# Side-chain replacements in a minibinder against a molluscan MD-2-related protein

The target is an MD-2-related lipid-recognition domain-containing protein from Mollusca: MIRVCIFLALLSISFADNVKFKDCGSVVGKINSVDVNPCPTEPCQLKKNTNVTISMDFLPNSNSATFKTVVHGIIGGVPVPFPTANGDVNPPVPIQQNQKITYTNAIFVEPAYPKISLVVKWEIQDSTGKDFACFVVPAMIVG

The starting design is a 91-residue minibinder: DPDNLYRGRLYVADEDDNKPRPGGATAEVNLKTRELTIRRLDPDAPDYEPLLYVILKDPQNPDRASVFAKLRERKDGKTREVYGFALLTRQ

Predicted structure:
């Protein structure tokens, strides 16, 4: 009696989920890609009581000693500010023109958030308030 | 303490509905006690009871906050759950 054991090597691959986005005014930079994790299907389903991570590659077109993250959820046409940690950039500040930046951040999806579709507007501002990056993505809060 | 009182109009949305509507009420938050009070403005509006909520301070403007809530809506002897939110201004 021959026992055939086919051993498949599981390749453990971490995927960043690239998402389709619209640029909303990246006046001092250019967004190369936006990754949201988890987002196995679009629009991204933001599950209550979980963390959602975001990373973004962008190319600065100005120098800046600092940056600021500004996030709004657009609900029924109303921009609702979502206070968010500033996140991290690599290479770290100061941000230098023409040197690619990887930006990372995370948000917690609060259980009191409405179970609705919204547009997330995410801005990374230079020290003068101009956008290195501005993107909008549709999302759904689920839970 | 008037420095901790924030108020705004309540908007509500039914579950699985993407179109918020006016709730006919105000939301008032005390940021020190974290208490949310909902007060009817329209005499025909439902009574709303907060079931759970989160208050978000605007880190760039101390005069602003927002609140998101799950509410028990009571009108004409009927109850259901709705989502609510308000953009709040310091009083």
């Amino acid at each position: 009696m021959i026992r055939v054991c086919i051993f498949l090597a599981l390749l453990s691959i971490s995927f960043a989920d690239n998402v389709k986005f619209k640029d909303c005014g990246s006046v001092v930079g250019k967004i190369n890609s936006v990754d949201v994790n988890p987002c196995p299907t679009e629009p991204c389903q933001l599950k209550k009581n979980t963390n959602v991570t975001i990373s973004m590659d962008f190319l600065p077109n100005s120098n800046s000693a600092t940056f600021k993250t500004v996030v709004h959820g657009i609900i029924g046409g109303v921009p609702v500010p979502f206070p968010t940690a500033n996140g991290d950039v690599n290479p770290p500040v100061p941000i230098q023109q023409n040197q690619k930046i990887t930006y990372t951040n995370a948000i917690f999806v609060e259980p009191a958030y409405p179970k609705i579709s919204l547009v997330v507007k995410w801005e990374i501002q230079d020290s003068t308030g101009k956008d290195f990056a501005c993107f909008v993505v549709p999302a759904m809060i689920v839970g | 303490d008037p420095d901790n009182l924030y108020r705004g109009r309540l908007y509500v949305a039914d579950e699985d509905d993407n179109k918020p509507r006016p709730g006919g009420a105000t939301a008032e938050v005390n940021l020190k006690t974290r208490e949310l009070t909902i007060r009817r403005l329209d005499p025909d509006a439902p009574d709303y009871e907060p079931l759970l909520y989160v208050i978000l301070k605007d880190p760039q403007n101390p005069d602003r906050a927002s609140v998101f809530a799950k509410l028990r809506e009571r009108k004409d002897g009927k109850t259901r759950e709705v989502y609510g939110f308000a953009l709040l201004t310091r009083q």

The site centres on two stretches of the target. One runs from Ile75 to Pro83 and is largely nonpolar. The other, from Glu110 to Ser117, places Ala112, Tyr113 and Pro114 between charged side chains. Lys48 and Lys68 of the target lie nearby.

All structures and outcomes here are computed predictions, and none has been measured in an assay. Each trial makes one or more replacements in the binder and is compared with the baseline, the best design so far. Replacements carry forward only when they improve on it.

1. What happens when E15D, in a loop, is combined with K57P, in strand 5? The modelled interaction gets much stronger, and both replacements enter the baseline. Glu15 forms a salt bridge with the target's Lys115, whereas the shorter Asp15 hardly reaches it. Position 57 only grazes target Pro83 as either lysine or proline. Elsewhere, binder Asp16 and Asn18 gain backbone-to-backbone hydrogen bonds with target Lys115 and Gly76, respectively, although Asn18 gives up its bond to target Ser117. The loop may settle into a better position, but neither replacement can be credited alone.

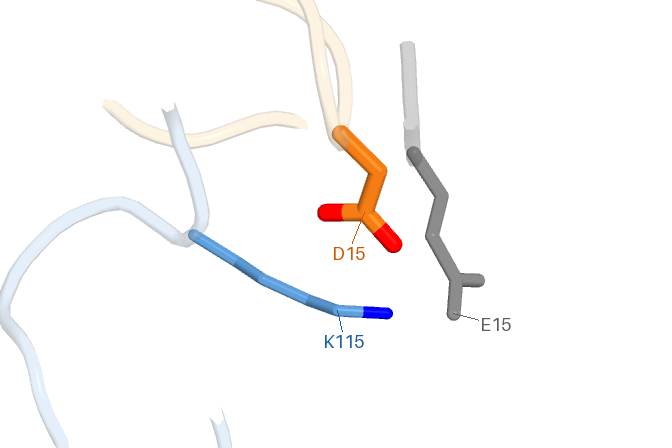
E15D beside target Lys115, with the old side chain in gray, the new one in orange and the target in blue. Only one of the repeated predictions is pictured each time, with dashes for its possible hydrogen bonds; a bond that most other predictions lack is treated as absent in the text.

2. How does L52W, in strand 5, affect the design? Predicted affinity is far lower. Leu52 rests against the target's Pro111 and Ala112, while the tryptophan variant cannot be placed reliably on the target. The large indole may not fit against this loop, though there are no dependable new contacts to confirm that.

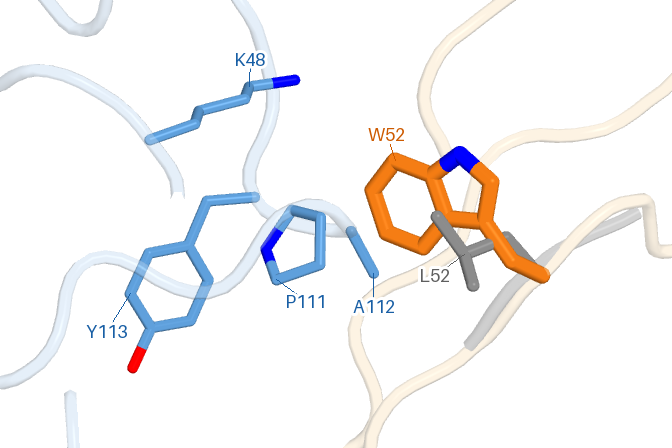
L52W laid onto the earlier design's pose, with target Lys48, Pro111, Ala112 and Tyr113.

3. What follows from F85Y, in strand 7? The variant is a much poorer predicted binder. Phe85 lies against target Val80, but Tyr85 loses that contact and only brushes target Ile75. The backbone bond between binder Asn18 and target Gly76 also disappears. Tyrosine adds just a hydroxyl, so a likely reason is that this polar group is poorly accommodated among nonpolar side chains.

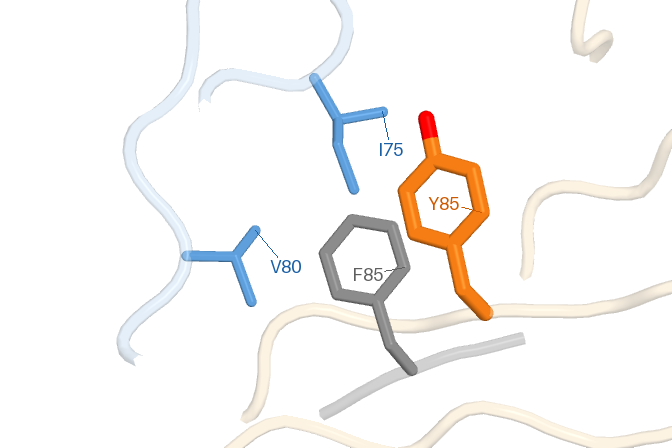
F85Y with target Ile75 and Val80.

4. How does the design respond to Y83T, also in strand 7? The predicted effect is strongly negative. Tyr83 hydrogen-bonds to the target's Lys48 and lies along its Tyr113, Pro114 and Lys115. Of these partners, Thr83 keeps only Pro114. Threonine has a hydroxyl too, but it probably lacks both the reach and the broad surface that the ring supplies.

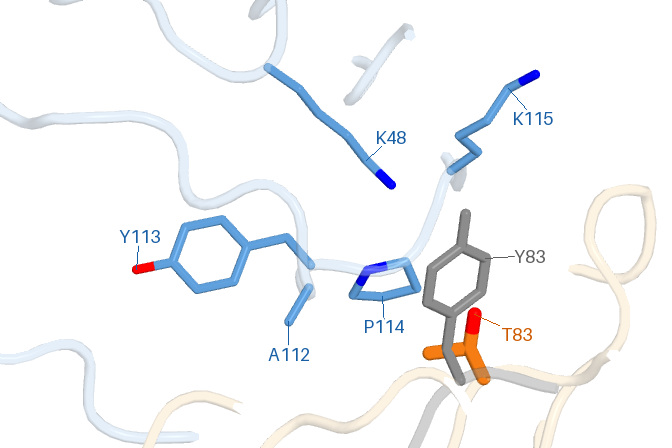
Y83T with target Lys48 and the stretch from Ala112 to Lys115.

5. What comes of pairing D16E, in a loop, with L56F, in strand 5? The pair is expected to reduce affinity sharply. Phe56 meets the same target residues as Leu56, namely Pro83 and Tyr113. Glu16, however, loses the backbone bond that Asp16 makes with target Lys115 and finds no lasting partner, and binder Asn18 loses its bond to target Gly76. A disturbed loop is plausible, but the added bulk at position 56 could also contribute.

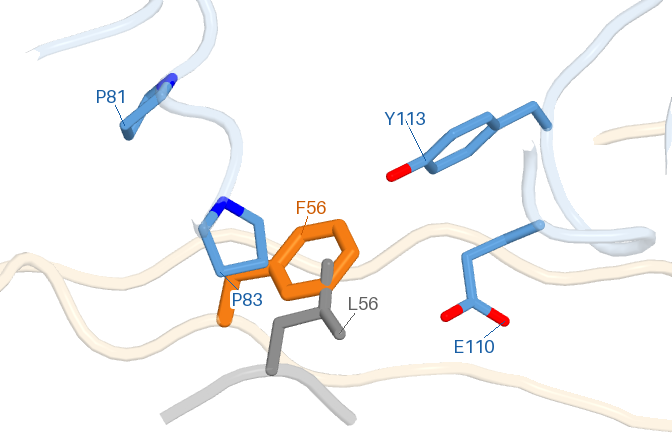
L56F with target Pro81, Pro83, Glu110 and Tyr113.

6. What does F68Y do in strand 6? The modelled interaction gets weaker. Phe68 spans both stretches of the site, touching the target's Val80, Phe82, Ala112, Tyr113 and Pro114. Tyr68 keeps all but Val80, and binder Ser66 loses its hydrogen bond to the backbone of target Pro81. Burying a hydroxyl without a partner is costly, which may explain the preference for phenylalanine.

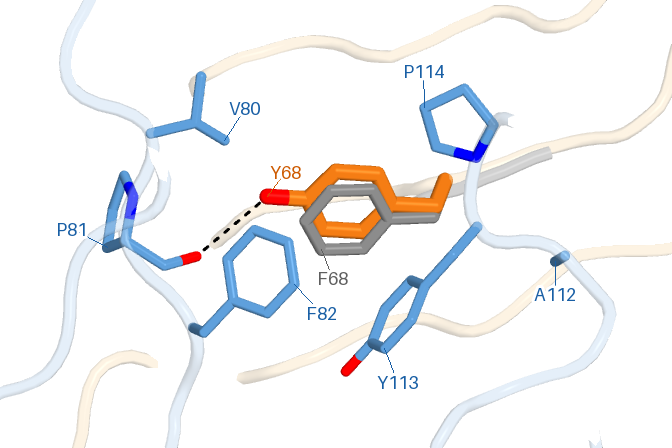
F68Y among target Val80, Phe82, Ala112, Tyr113 and Pro114.

7. How does Y83V fare in strand 7? Predicted affinity is much lower. The baseline's Tyr83 bonds to target Lys48 and covers the target loop around Pro114, whereas the valine variant yields no trustworthy bound arrangement. Valine is short and cannot form a side-chain hydrogen bond, so it presumably fills neither role.

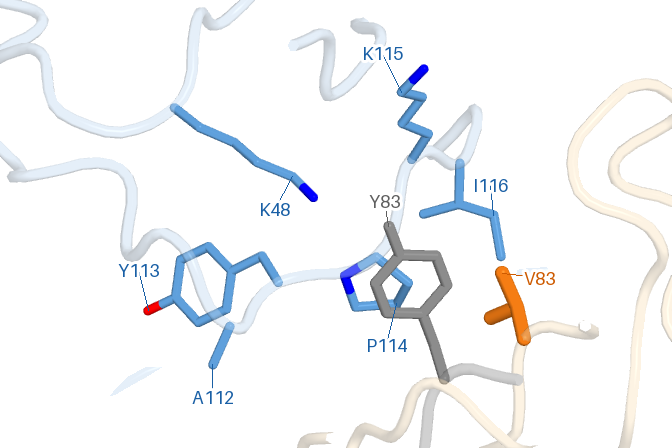
Y83V with target Lys48 and the stretch from Ala112 to Ile116.

8. What if Y83V comes together with P57M, in strand 5? This too is a far poorer predicted binder than the baseline. Met57, like proline, only skims target Pro83. Val83 touches target Pro114 but lacks tyrosine's contacts with the target's Lys48, Tyr113 and Lys115. Since Y83V alone causes a large setback, it could account for this one, and the effect of P57M remains unknown.

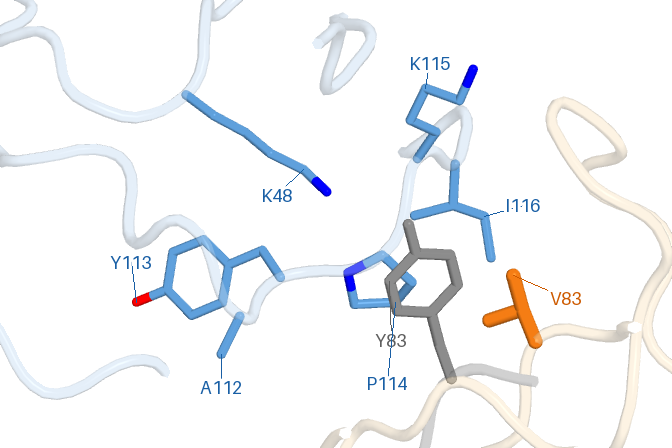
Y83V in the paired variant, with target Lys48, Tyr113, Pro114 and Lys115.

9. What is the effect of L87W, in strand 7? Predicted affinity is about the same, so leucine stays. Leu87 touches the target's Pro81, and Trp87 extends over its Val78 and Val80 as well. The extra nonpolar contact brings no evident benefit, and the contacts alone do not explain why.

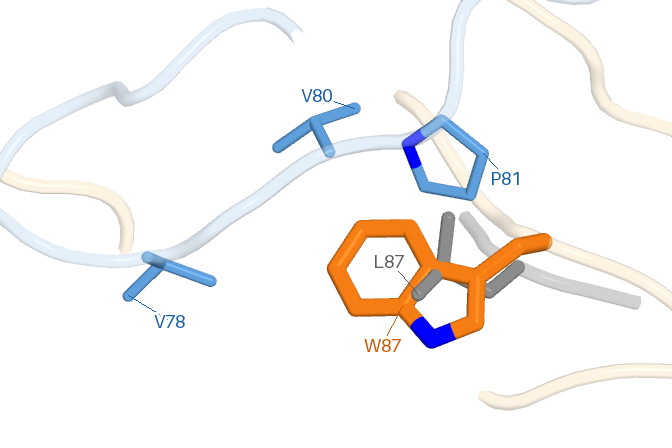
L87W with target Val78, Val80 and Pro81.

10. How does S66T, in strand 6, compare with the baseline? It is expected to enhance affinity greatly, and it is carried forward. Serine and threonine both hydrogen-bond to the backbone of target Pro81 and sit against target Pro83. Farther off, binder Asp15 gains contact with target Lys115, and binder Asn18 bonds to the backbone of target Ser117. The unchanged local partners do not explain so large a gain. One possibility is that threonine, whose branched side chain favors strands, holds the hydroxyl more firmly in place.

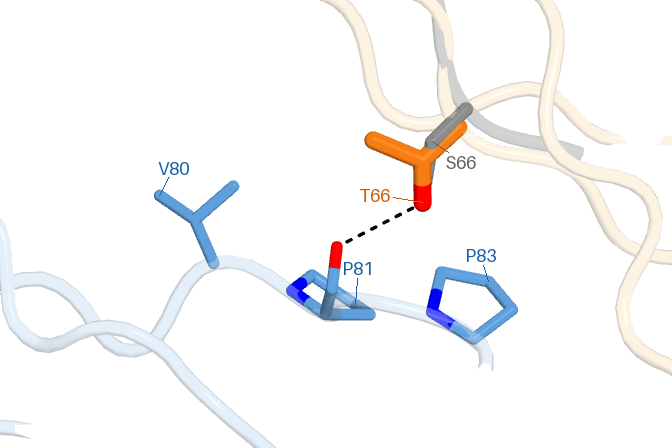
S66T with target Val80, Pro81 and Pro83.

11. What results from Q60L, in a loop, together with F68M, in strand 6? The modelled interaction gets far weaker. Leu60 retains glutamine's contact with the target's Lys68 and adds its Val70. Met68 still meets target Tyr113 and Pro114, but loses the ring's contacts with target Val80 and Phe82. Losing this bridge across the site is a likely cause, although the two replacements are not tested separately.

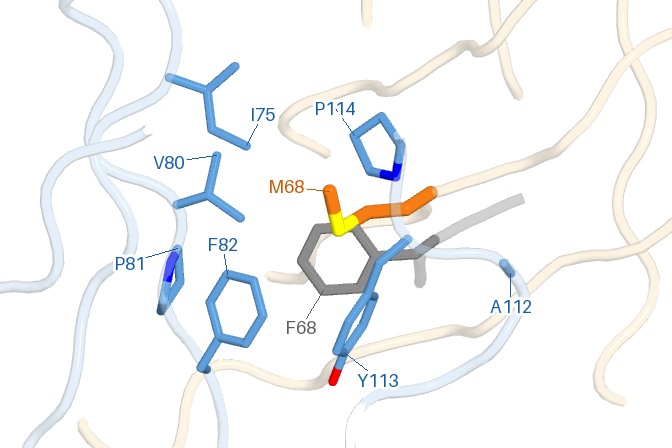
F68M among target Val80, Phe82, Tyr113 and Pro114.

12. Where does the loop replacement P20V leave the design? The predicted effect is roughly neutral, and the baseline keeps proline. Both side chains lean on target Ile75, although binder Asp15 loses contact with target Lys115 in the variant. A small nonpolar side chain seems sufficient here, with or without proline's rigid ring.

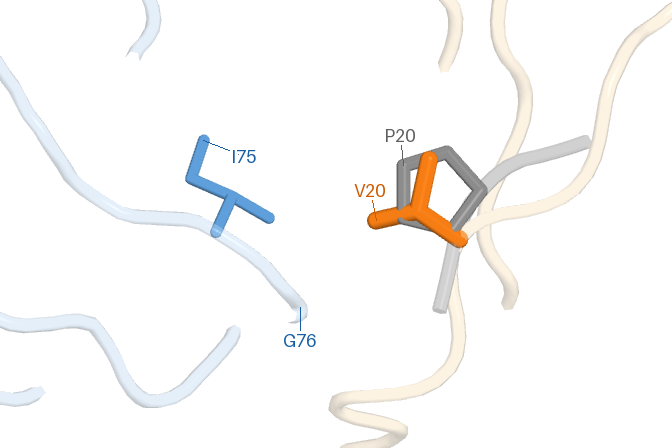
P20V with target Ile75 and Gly76.

13. What happens with L56V, in strand 5? The modelled interaction is essentially unchanged, so the replacement is not kept. Leu56 reaches the target's Pro83 and Tyr113, while the shorter Val56 reaches only Pro83. Binder Asn18 and Phe85 pick up contacts with target Ile116 and Ile75, respectively. These may compensate, or the lost contact may simply matter little.

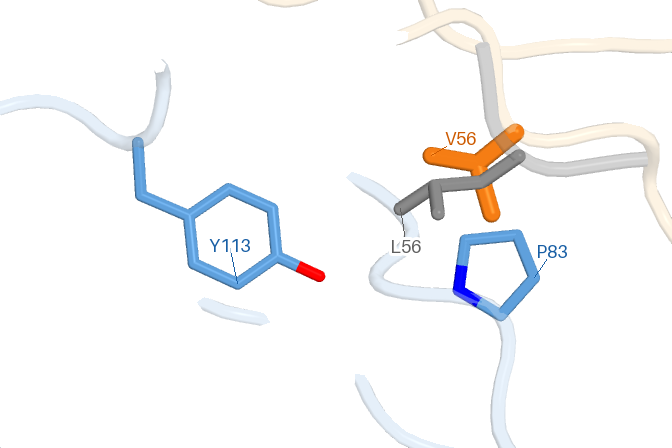
L56V with target Pro83 and Tyr113.

14. How does Y83M, in strand 7, turn out? The predicted effect is large and negative. In this baseline Tyr83 rests on the target's Pro114 and Ile116, and Met83 retains only Pro114. Tyrosine is preferred even though its bond to target Lys48 is absent from this model. Together with the threonine and valine results, that suggests the broad, rigid ring matters in itself.

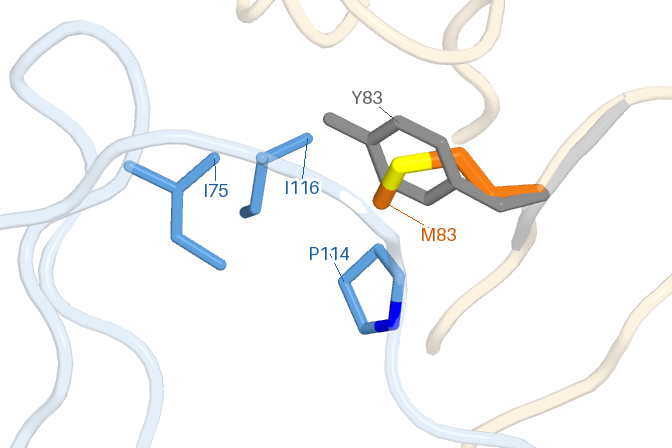
Y83M with target Ile75, Pro114 and Ile116.

15. What do the loop replacements D15N and N18T do together? They give a poorer predicted binder. Asp15 lies against target Lys115, which the uncharged Asn15 scarcely meets. Asn18 hydrogen-bonds to the backbone of the target's Gly76 and Ser117, whereas Thr18 makes only glancing contact with its Ile75 and Gly76. The lost charge, the lost bonds or both could be responsible.

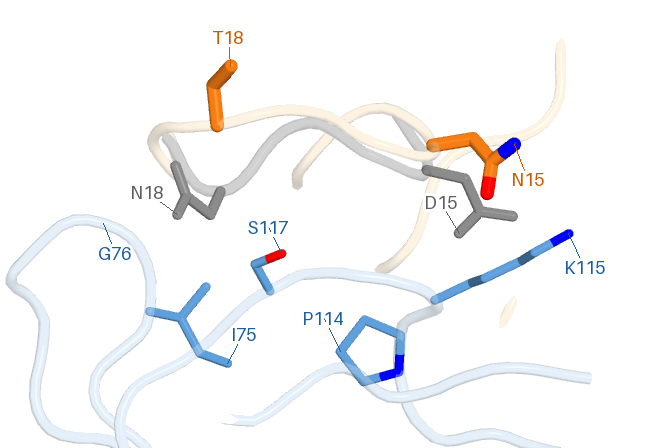
D15N and N18T with target Ile75, Gly76, Lys115 and Ser117.

16. How does the design fare with L87F, in strand 7? Predicted affinity is lower. Phe87 touches target Pro81 just as leucine does. Binder Asp15 loses contact with target Lys115, but that also happens with the neutral P20V, so the contacts leave this result unexplained. Size alone is an unlikely reason, because the larger tryptophan is tolerated in trial 9.

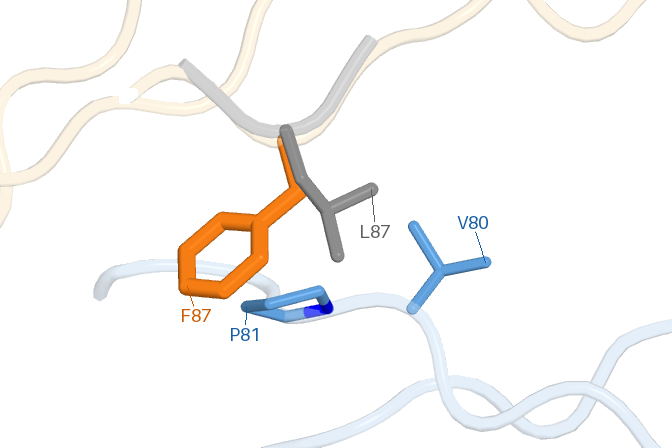
L87F with target Val80 and Pro81.

17. What follows from A13L, in strand 2? The variant is a better predicted binder and becomes the baseline. Ala13 has no consistent contact with the target, while Leu13 reaches the target's Ile75, Pro114 and Ile116. Binder Pro20 also gains contact with target Val78. Covering this nonpolar patch appears to outweigh the contacts that binder Asp15 and Asp16 lose with target Lys115.

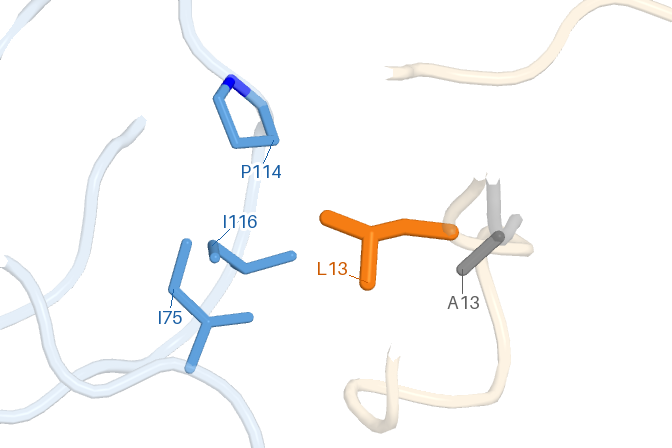
A13L with target Ile75, Pro114 and Ile116.

18. What is the combined effect of the loop replacements N18V and Q60D? Predicted affinity hardly moves, and neither is adopted. Asn18 has a backbone bond with target Gly76 and touches target Ile116, while Val18 merely brushes Gly76. Asp60 sits against target Lys68, as glutamine does. Its negative charge might offset a loss at position 18, or both changes might be minor.

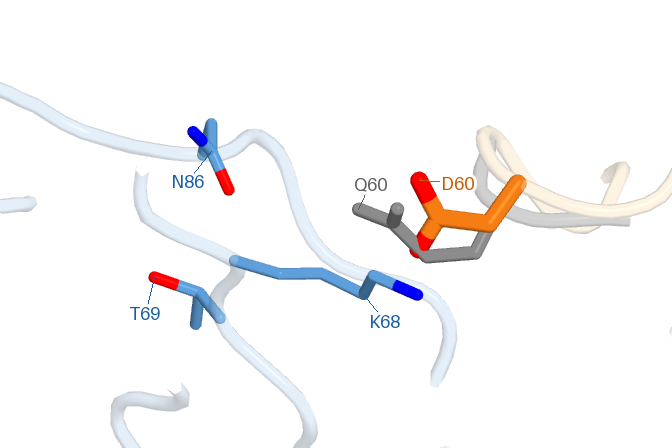
Q60D with target Lys68, Thr69 and Asn86.

The best design overall comes from trial 17 and carries A13L, E15D, K57P and S66T. It is a far better predicted binder than the start, and its interface is modelled with confidence.

Its sequence is: DPDNLYRGRLYVLDDDDNKPRPGGATAEVNLKTRELTIRRLDPDAPDYEPLLYVILPDPQNPDRATVFAKLRERKDGKTREVYGFALLTRQ

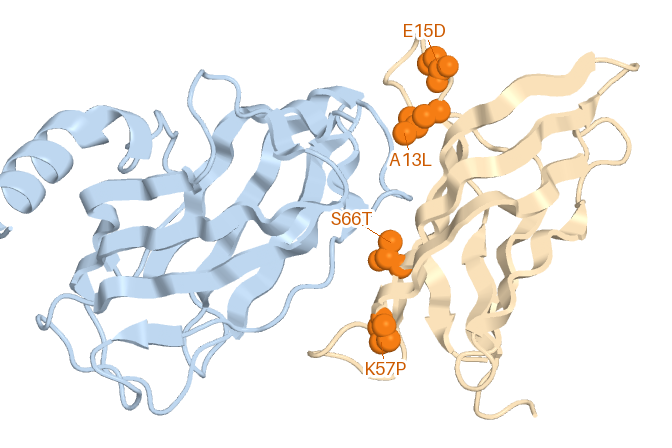
The whole final complex, with the target in pale blue, the binder in pale orange and the side chains that differ from the start as orange spheres.

Against this target, the predictions favor a mostly nonpolar binder face built around Phe68 and Tyr83. Phe68 links the target's Val80 and Phe82 to its Tyr113 and Pro114, while Tyr83 covers the target loop around Pro114 and can bond to target Lys48. Around these rings, the favored binder residues are leucine at 13 to reach a nonpolar patch, leucine at 52, phenylalanine at 85, and threonine at 66 to bond with the target's backbone. Asp15 and Pro57 are supported only as a pair.

The predictions disfavor threonine, valine or methionine at binder position 83, an added hydroxyl on the rings at 68 and 85, tryptophan at 52 and phenylalanine at 87. They tolerate valine at 20 or 56 and tryptophan at 87, without benefit. Extra contact does not by itself raise predicted affinity, so each side chain is best matched to the shape and polarity of the patch it faces.